Side-Chain Replacements in an Antibody Fv Against a Rieske Protein

The target was a bacterial Rieske 2Fe-2S domain-containing protein.

Target sequence: MKASSDYSPGTSRPAGEYPVGQASDFSERQARVFVINGIEIGVYRRGSRFYAYRNTCPHQGGPVCEGMVLGKVEPNVEGDRTITGERFSEDLLHIVCPWHGYEYDLTTGRCVTDSRMRLRTHDVVQRGEELYVRA

Starting Fv, numbered sequentially along each chain: VH: EVQLQESGPGLVKPSETLSLTCTVSGDSVRNYNWNWIRQPPGRALEWMGYITLGGRTYYSLSLRSRITISRDTSKNQYSLRLSSVTAADTAMYYCALIDSSSYALAYWGQGTTVTVSS VL: DIVLTQSPSSLSASVGDRVTITCRASESIKKGRFNWLHWFQQKPGKAPKLLIYLASKLQSGVPSRFSGSGSGTDFTLTISSLQPEDFATYYCQQLTFKSSTFGQGTKLEIK

Backbone model:
């Protein structure tokens, strides 16, 4: 929970929170993978928000955070209204597991094609520029 | 804009270890899956192996017994070591990254030539 | 390992021609809704340049005369109207999480 506006400079982080760097270290659509208590956790940036998921695909255990991040596929329509291929929408990003291609909504972790599957989610706490993951 | 630059000795003696470094600028080595690809003169591209976001390494079967890929986040570099080289290891060596938006080798270094000769 | 076989190994064509290069995989490379196959152009003395990713998607900055198609094991790179700068060698590549292979290449000569 990141609800407090008051924290003391130099205060140690609470137990169960693990540092993952600074907000400026993270690029859009690029995961960084951390090992926290023997568990791999991928951390994603989307604008000013951050999302963390266990690097384990619920399908068969693949390293889901090491795959692609794609937008929704749409036709690429030119100014003359011709279609010259496909494009990816910036409105909705999917995390794609590299083993079998299962897709998960980047902001919720829910599987796009099977509502019973969801990535294991971890909270990201931001204090100033510093980021932490609860595990 | 990420930039990649290979460096290392251009000449290596047979039976020694070939060591190359890829220096990354414009982004962090932690953000990508990092590959080595080589190309003997006049021949096809050969994928050698890579190191993943999570630090796992995967190598081509033919090179598995002789190759090590590692990364150094403090220097923003990743490296290739290939032991027990022969003349067959003479090639242009490229570093390249897999872009998460395409899962393809979107960015390549210029390449560096390594010759294995006495 | 998945073997990629390109056809033809070389060809000559004139500016303005439509050129087709094929790539056949020894086993299916489709996973989920994606075909994990990419196409590269390599000019002499230069690093390869990504043209097409995931079988059919055009890489940013690549001219629209390049297109890709196919699924499963059979894939095609097409240049709709050949330009002088398209003289190069073309490679297909499959890229799984654990390994990758390249095709043997197709050398395109401008007549």

All structures and binding outcomes here were computed rather than measured.

For the heavy-chain T52→R + light-chain F34→N variant, predicted affinity fell sharply relative to the starting baseline. The arginine replaced a hydrogen bond to target E66 with a salt bridge, but heavy-chain R56 lost its own bridges to target E40 and E66, suggesting that the arginines competed. The small, polar asparagine hardly reached target M68, L70, V96 and E103, against which the phenylalanine had rested. Either replacement could have been costly.

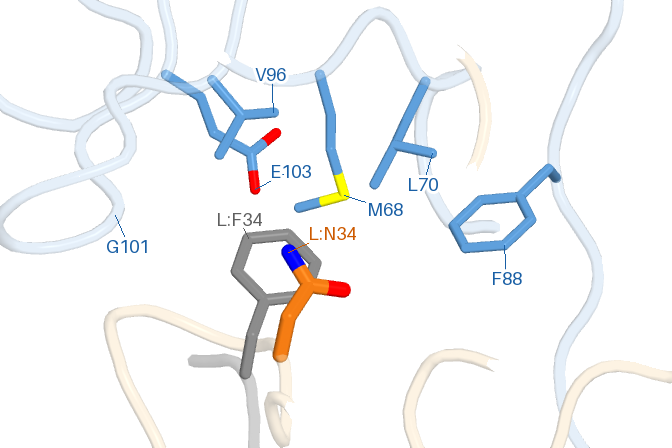
Light-chain F34→N near target M68, L70, V96 and E103, with the old side chain gray, the new one orange and target residues blue. Only one of the repeated predictions is pictured each time, with dashes for its possible hydrogen bonds; the text goes by what most predictions agree on, which may be fewer bonds.

Light-chain G32→Y left predicted binding about as it was. The glycine had made a backbone hydrogen bond to target H100. The tyrosine gave this up, lay along target G101, Y102 and E103, and hydrogen-bonded to target T113. There was evidently room for a large side chain, but gains and losses seemed to cancel.

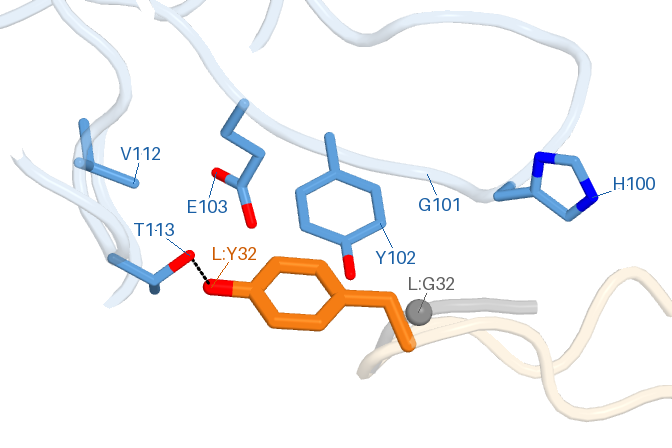
Light-chain G32→Y beside target H100, G101, Y102, E103 and T113.

With heavy-chain L53→F + S100→W, the Fv was predicted to bind less strongly. The phenylalanine still touched target E66 but lost the leucine's backbone hydrogen bond to it. In CDR-H3, the tryptophan lay against target R29 and E90, abandoning the serine's hydrogen bonds to target Q30 and V69. The Fv settled differently and lost further hydrogen bonds, perhaps because it had to accommodate the added bulk.

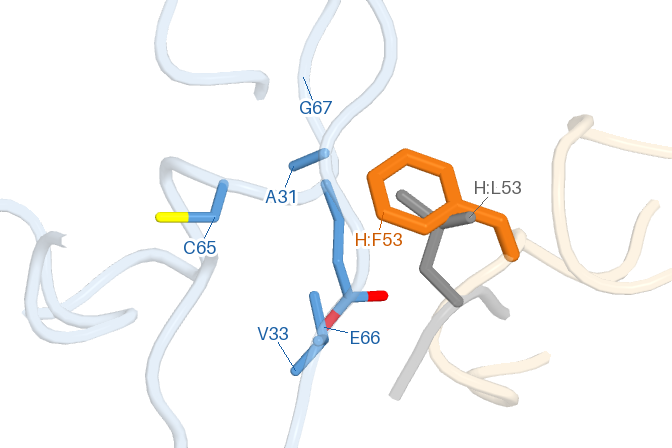
Heavy-chain L53→F near target A31, V33 and E66.

The heavy-chain R30→Y + S100→E variant's modelled grip was far looser than the baseline's. The arginine had bonded to the backbone of target V33 and touched target F34, whereas the tyrosine only grazed target R32. The glutamate rested against target Q30 without the serine's hydrogen bonds. As in the previous variant, a decline accompanied the loss of the bonds at heavy-chain 100, although neither variant isolated that position.

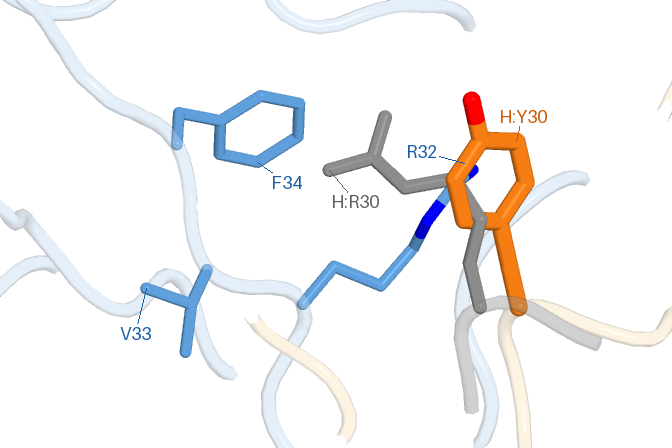
Heavy-chain R30→Y near target R32, V33 and F34.

For heavy-chain T52→A + L53→P, computed affinity stayed about level. Both CDR-H2 positions lost hydrogen bonds to target E66, as did neighboring heavy-chain G54. Both new residues still touched that glutamate, and the proline also reached target V33. Compact nonpolar contact may have compensated, and the threonine hydroxyl appeared dispensable.

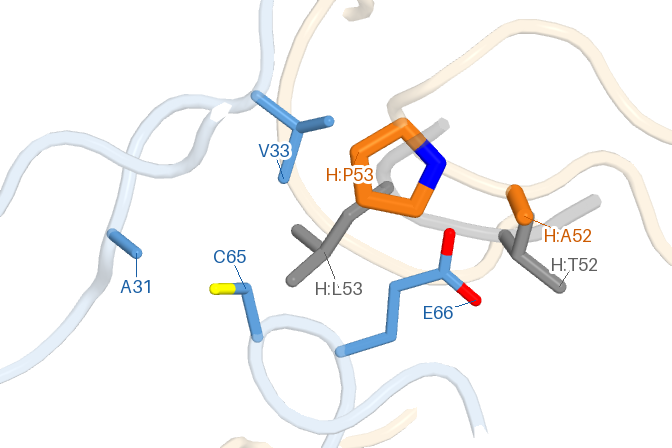
Heavy-chain T52→A + L53→P near target V33 and E66.

Heavy-chain S100→Q boosted predicted binding. The glutamine kept the backbone hydrogen bond to target V69, lay against target Q30 instead of bonding to it, and added hydrogen bonds to the backbone of target A31, C65 and G67. Heavy-chain Y32 took up a bond to target Q30. A longer side chain ending in an amide, which both donates and accepts hydrogen bonds, probably satisfied backbone groups beyond the serine's reach. This variant became the baseline.

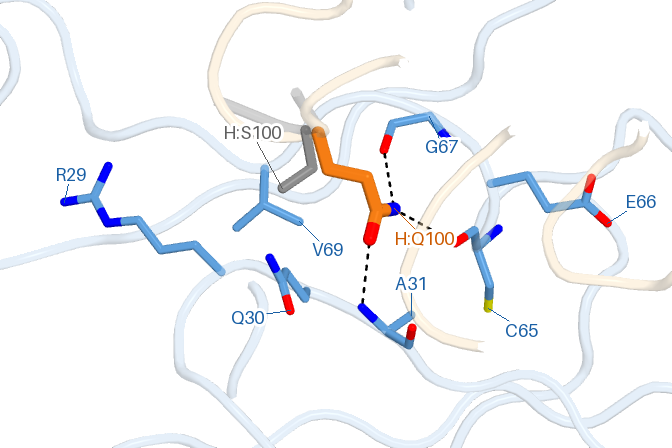
Heavy-chain S100→Q among target Q30, A31, C65, G67 and V69.

Given heavy-chain R30→K + L53→V, the Fv was expected to bind less strongly than the new baseline. The lysine kept a positive charge but lost the arginine's bond to the backbone of target V33 and most of its contact with target R32. The valine touched target E66 as the leucine had. Even conservative replacements could carry a cost, though here it could not be assigned to either one.

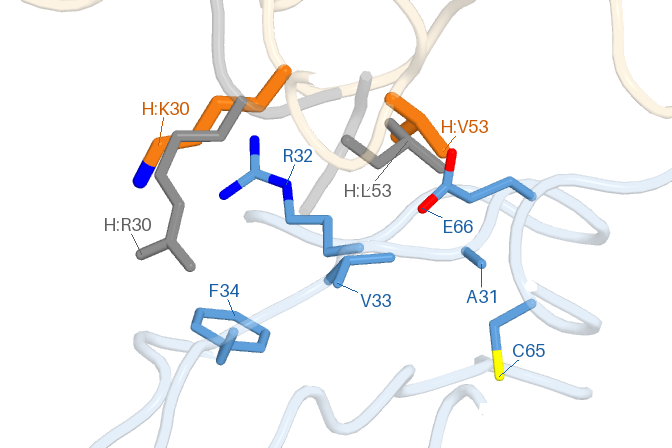
Heavy-chain R30→K + L53→V near target R32, V33 and E66.

The light-chain R33→E variant's predicted hold was looser than the baseline's. The arginine had formed a salt bridge with target E103, and the glutamate made almost no contact there. Since this replacement came alone, the likely explanation was direct: an attractive charge pair had become a repulsive one.

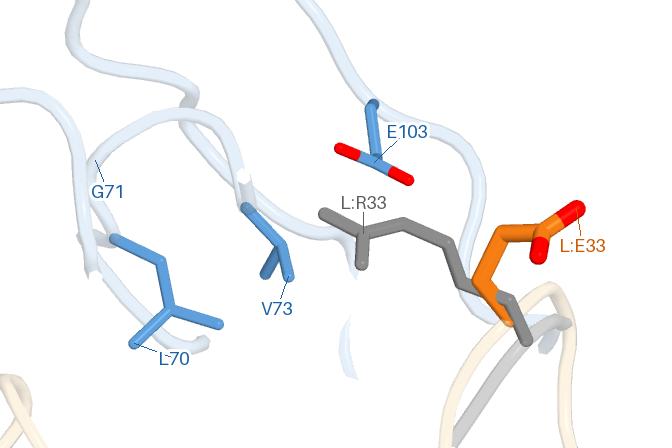
Light-chain R33→E near target E103.

For heavy-chain S28→D, modelled affinity held roughly steady. The serine's hydrogen bond to target R32 became a salt bridge, while heavy-chain R30 lost its bond to target V33. That loss, or the cost of stripping water from a charged group, may have offset the new pairing.

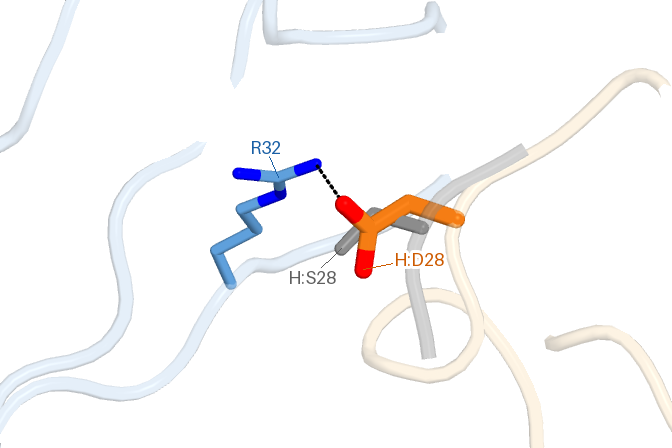
Heavy-chain S28→D beside target R32.

Light-chain F97→M made little difference to predicted binding. The methionine covered target P63, P98 and W99, as the phenylalanine had in the starting design, and also touched target E66. A flexible hydrophobic side chain apparently served about as well as a ring at this CDR-L3 position.

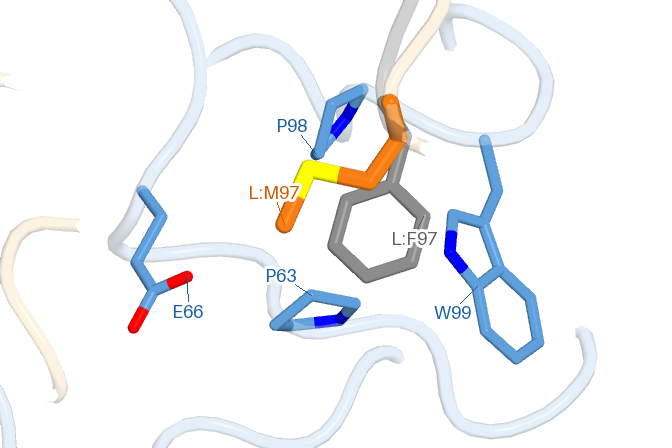
Light-chain F97→M among target P63, E66, P98 and W99.

With heavy-chain G54→S + light-chain G32→A, the Fv was predicted to bind about as strongly as the baseline. The serine touched target V33 and hydrogen-bonded to target E66, both of which the glycine had only brushed. The alanine traded the backbone bond to target H100 for contact with target G101. Additional contacts again brought no net benefit.

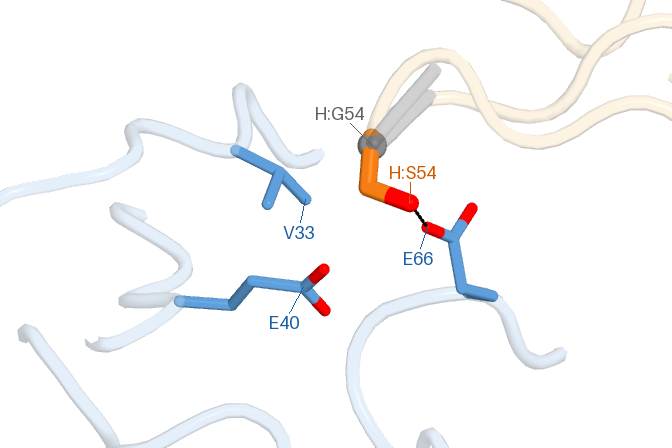
Heavy-chain G54→S near target V33, E40 and E66.

The heavy-chain R30→L variant's computed grip was neither clearly tighter nor looser. The leucine stayed against target R32, losing the bond to target V33 but also removing a positive charge from beside another. These effects may have balanced. Arginine was therefore not essential here, and its loss alone seemed unlikely to explain the earlier declines with tyrosine and lysine.

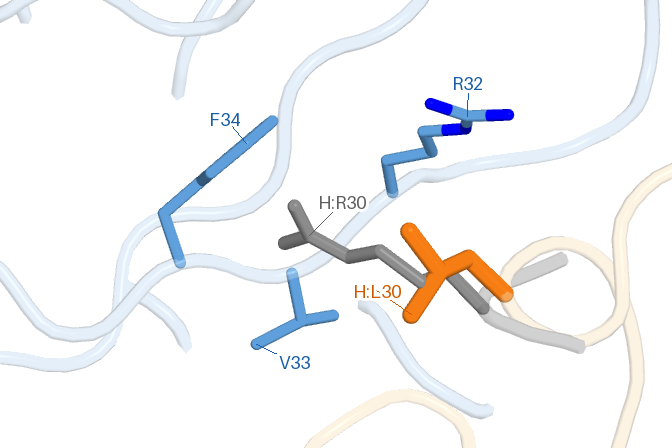
Heavy-chain R30→L near target R32, V33 and F34.

For light-chain G32→R + K57→I, predicted affinity rose. The arginine gave up the glycine's backbone bond to target H100, but stretched along target H100, G101 and Y102 and hydrogen-bonded to the last. The isoleucine lost the lysine's salt bridge to target E86 while touching both that residue and target F88, whose ring plausibly suited a nonpolar neighbor. Neither replacement was tested alone, so the credit belonged to the pair. Both were carried into the baseline.

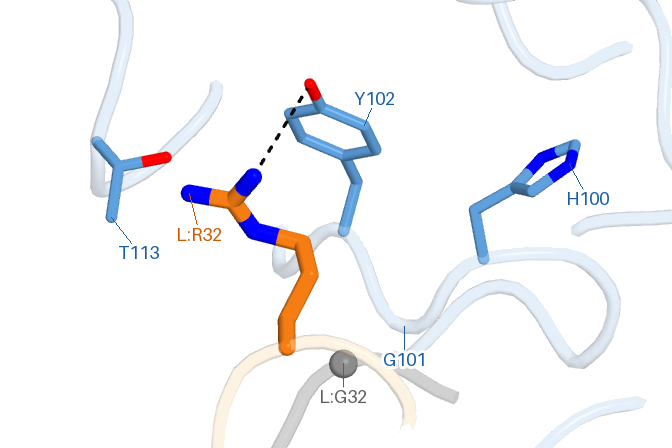
Light-chain G32→R beside target H100, G101 and Y102.

Light-chain F34→P + S56→D reduced predicted binding. The proline retained only faint contact with target M68, leaving the rest of the phenylalanine's patch. The serine had scarcely reached target E86, and the aspartate found no consistent partner. Lost hydrophobic burial was a plausible cause, although a new negative charge near that glutamate may also have mattered.

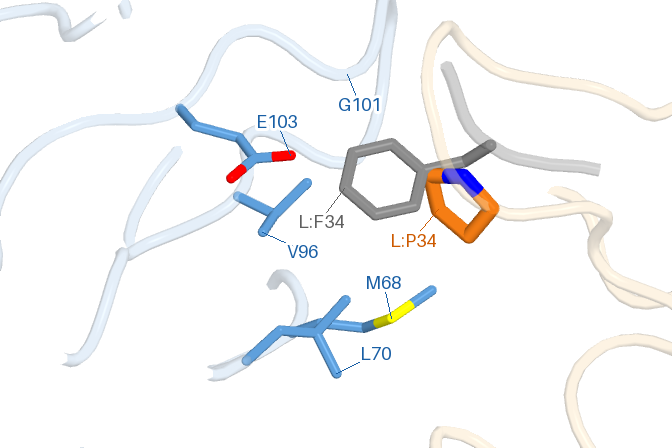
Light-chain F34→P near target M68, L70, V96 and E103.

Carrying heavy-chain T52→E + light-chain F34→W, the Fv was expected to bind far less strongly. The glutamate lost the threonine's hydrogen bond to target E66, which probably repelled it. The tryptophan kept target M68 and L70, left V96, reached V73 and F88, and hydrogen-bonded to E103. The Fv moved on the target and lost CDR-H1 hydrogen bonds, but whether charge or bulk displaced it remained unresolved.

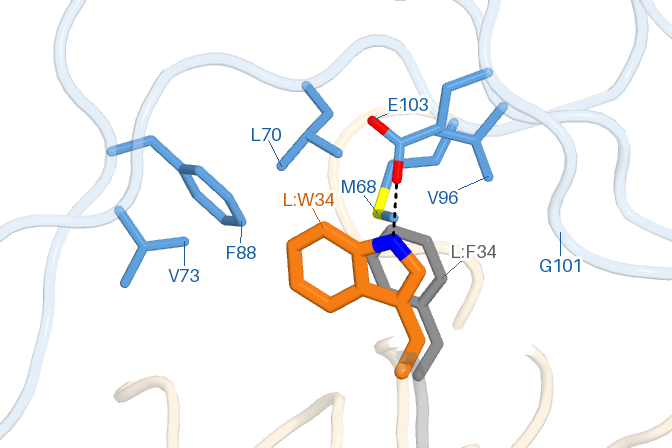
Light-chain F34→W among target M68, L70, V73, F88, V96 and E103.

The heavy-chain N33→H + light-chain F97→Y variant's predicted grip was tighter than the baseline's. The asparagine had hardly reached target E66, whereas the histidine rested against it and bonded to its backbone. The tyrosine preserved the phenylalanine's contacts with target P98 and W99, touched target P63, and hydrogen-bonded to target E66. Together they appeared to enclose that glutamate with polar rings from both chains, though their separate contributions were unknown. Both were kept.

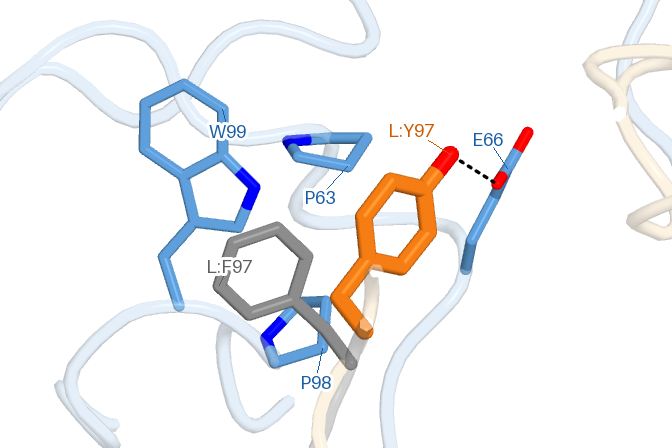
Light-chain F97→Y among target P63, E66, P98 and W99.

The best design overall thus combined heavy-chain N33→H + S100→Q with light-chain G32→R + K57→I + F97→Y. It was predicted to bind far better than the starting Fv, and its interface was modelled with confidence.

Final sequence: VH: EVQLQESGPGLVKPSETLSLTCTVSGDSVRNYHWNWIRQPPGRALEWMGYITLGGRTYYSLSLRSRITISRDTSKNQYSLRLSSVTAADTAMYYCALIDQSSYALAYWGQGTTVTVSS VL: DIVLTQSPSSLSASVGDRVTITCRASESIKKRRFNWLHWFQQKPGKAPKLLIYLASILQSGVPSRFSGSGSGTDFTLTISSLQPEDFATYYCQQLTYKSSTFGQGTKLEIK

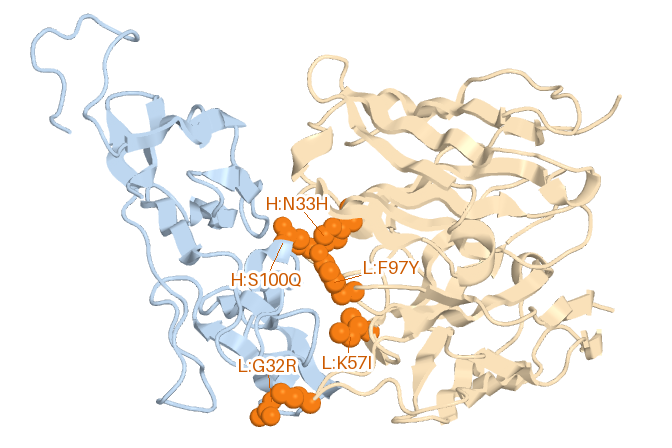
The whole final complex, with the target pale blue, the binder pale orange and side chains that differ from the start as orange spheres.

The predictions favored a binder that surrounded target E66 with hydrogen-bonding partners, including heavy-chain H33 and light-chain Y97, while heavy-chain R56 bridged target E40 and E66. The clearest single gain came from glutamine at heavy-chain 100, a neutral polar side chain long enough to reach the target backbone. The models also favored a positive charge at light-chain 33 opposite target E103, phenylalanine at light-chain 34 over target M68, L70 and V96, and hydrophobic cover of target P98 and W99 from light-chain 97. Arginine at light-chain 32 and isoleucine at light-chain 57 were favored as a pair.

The predictions argued most directly against a negative charge at light-chain 33. On evidence from paired replacements only, they also discouraged either charge at heavy-chain 52, tryptophan or glutamate at heavy-chain 100, and shrinking or enlarging light-chain F34.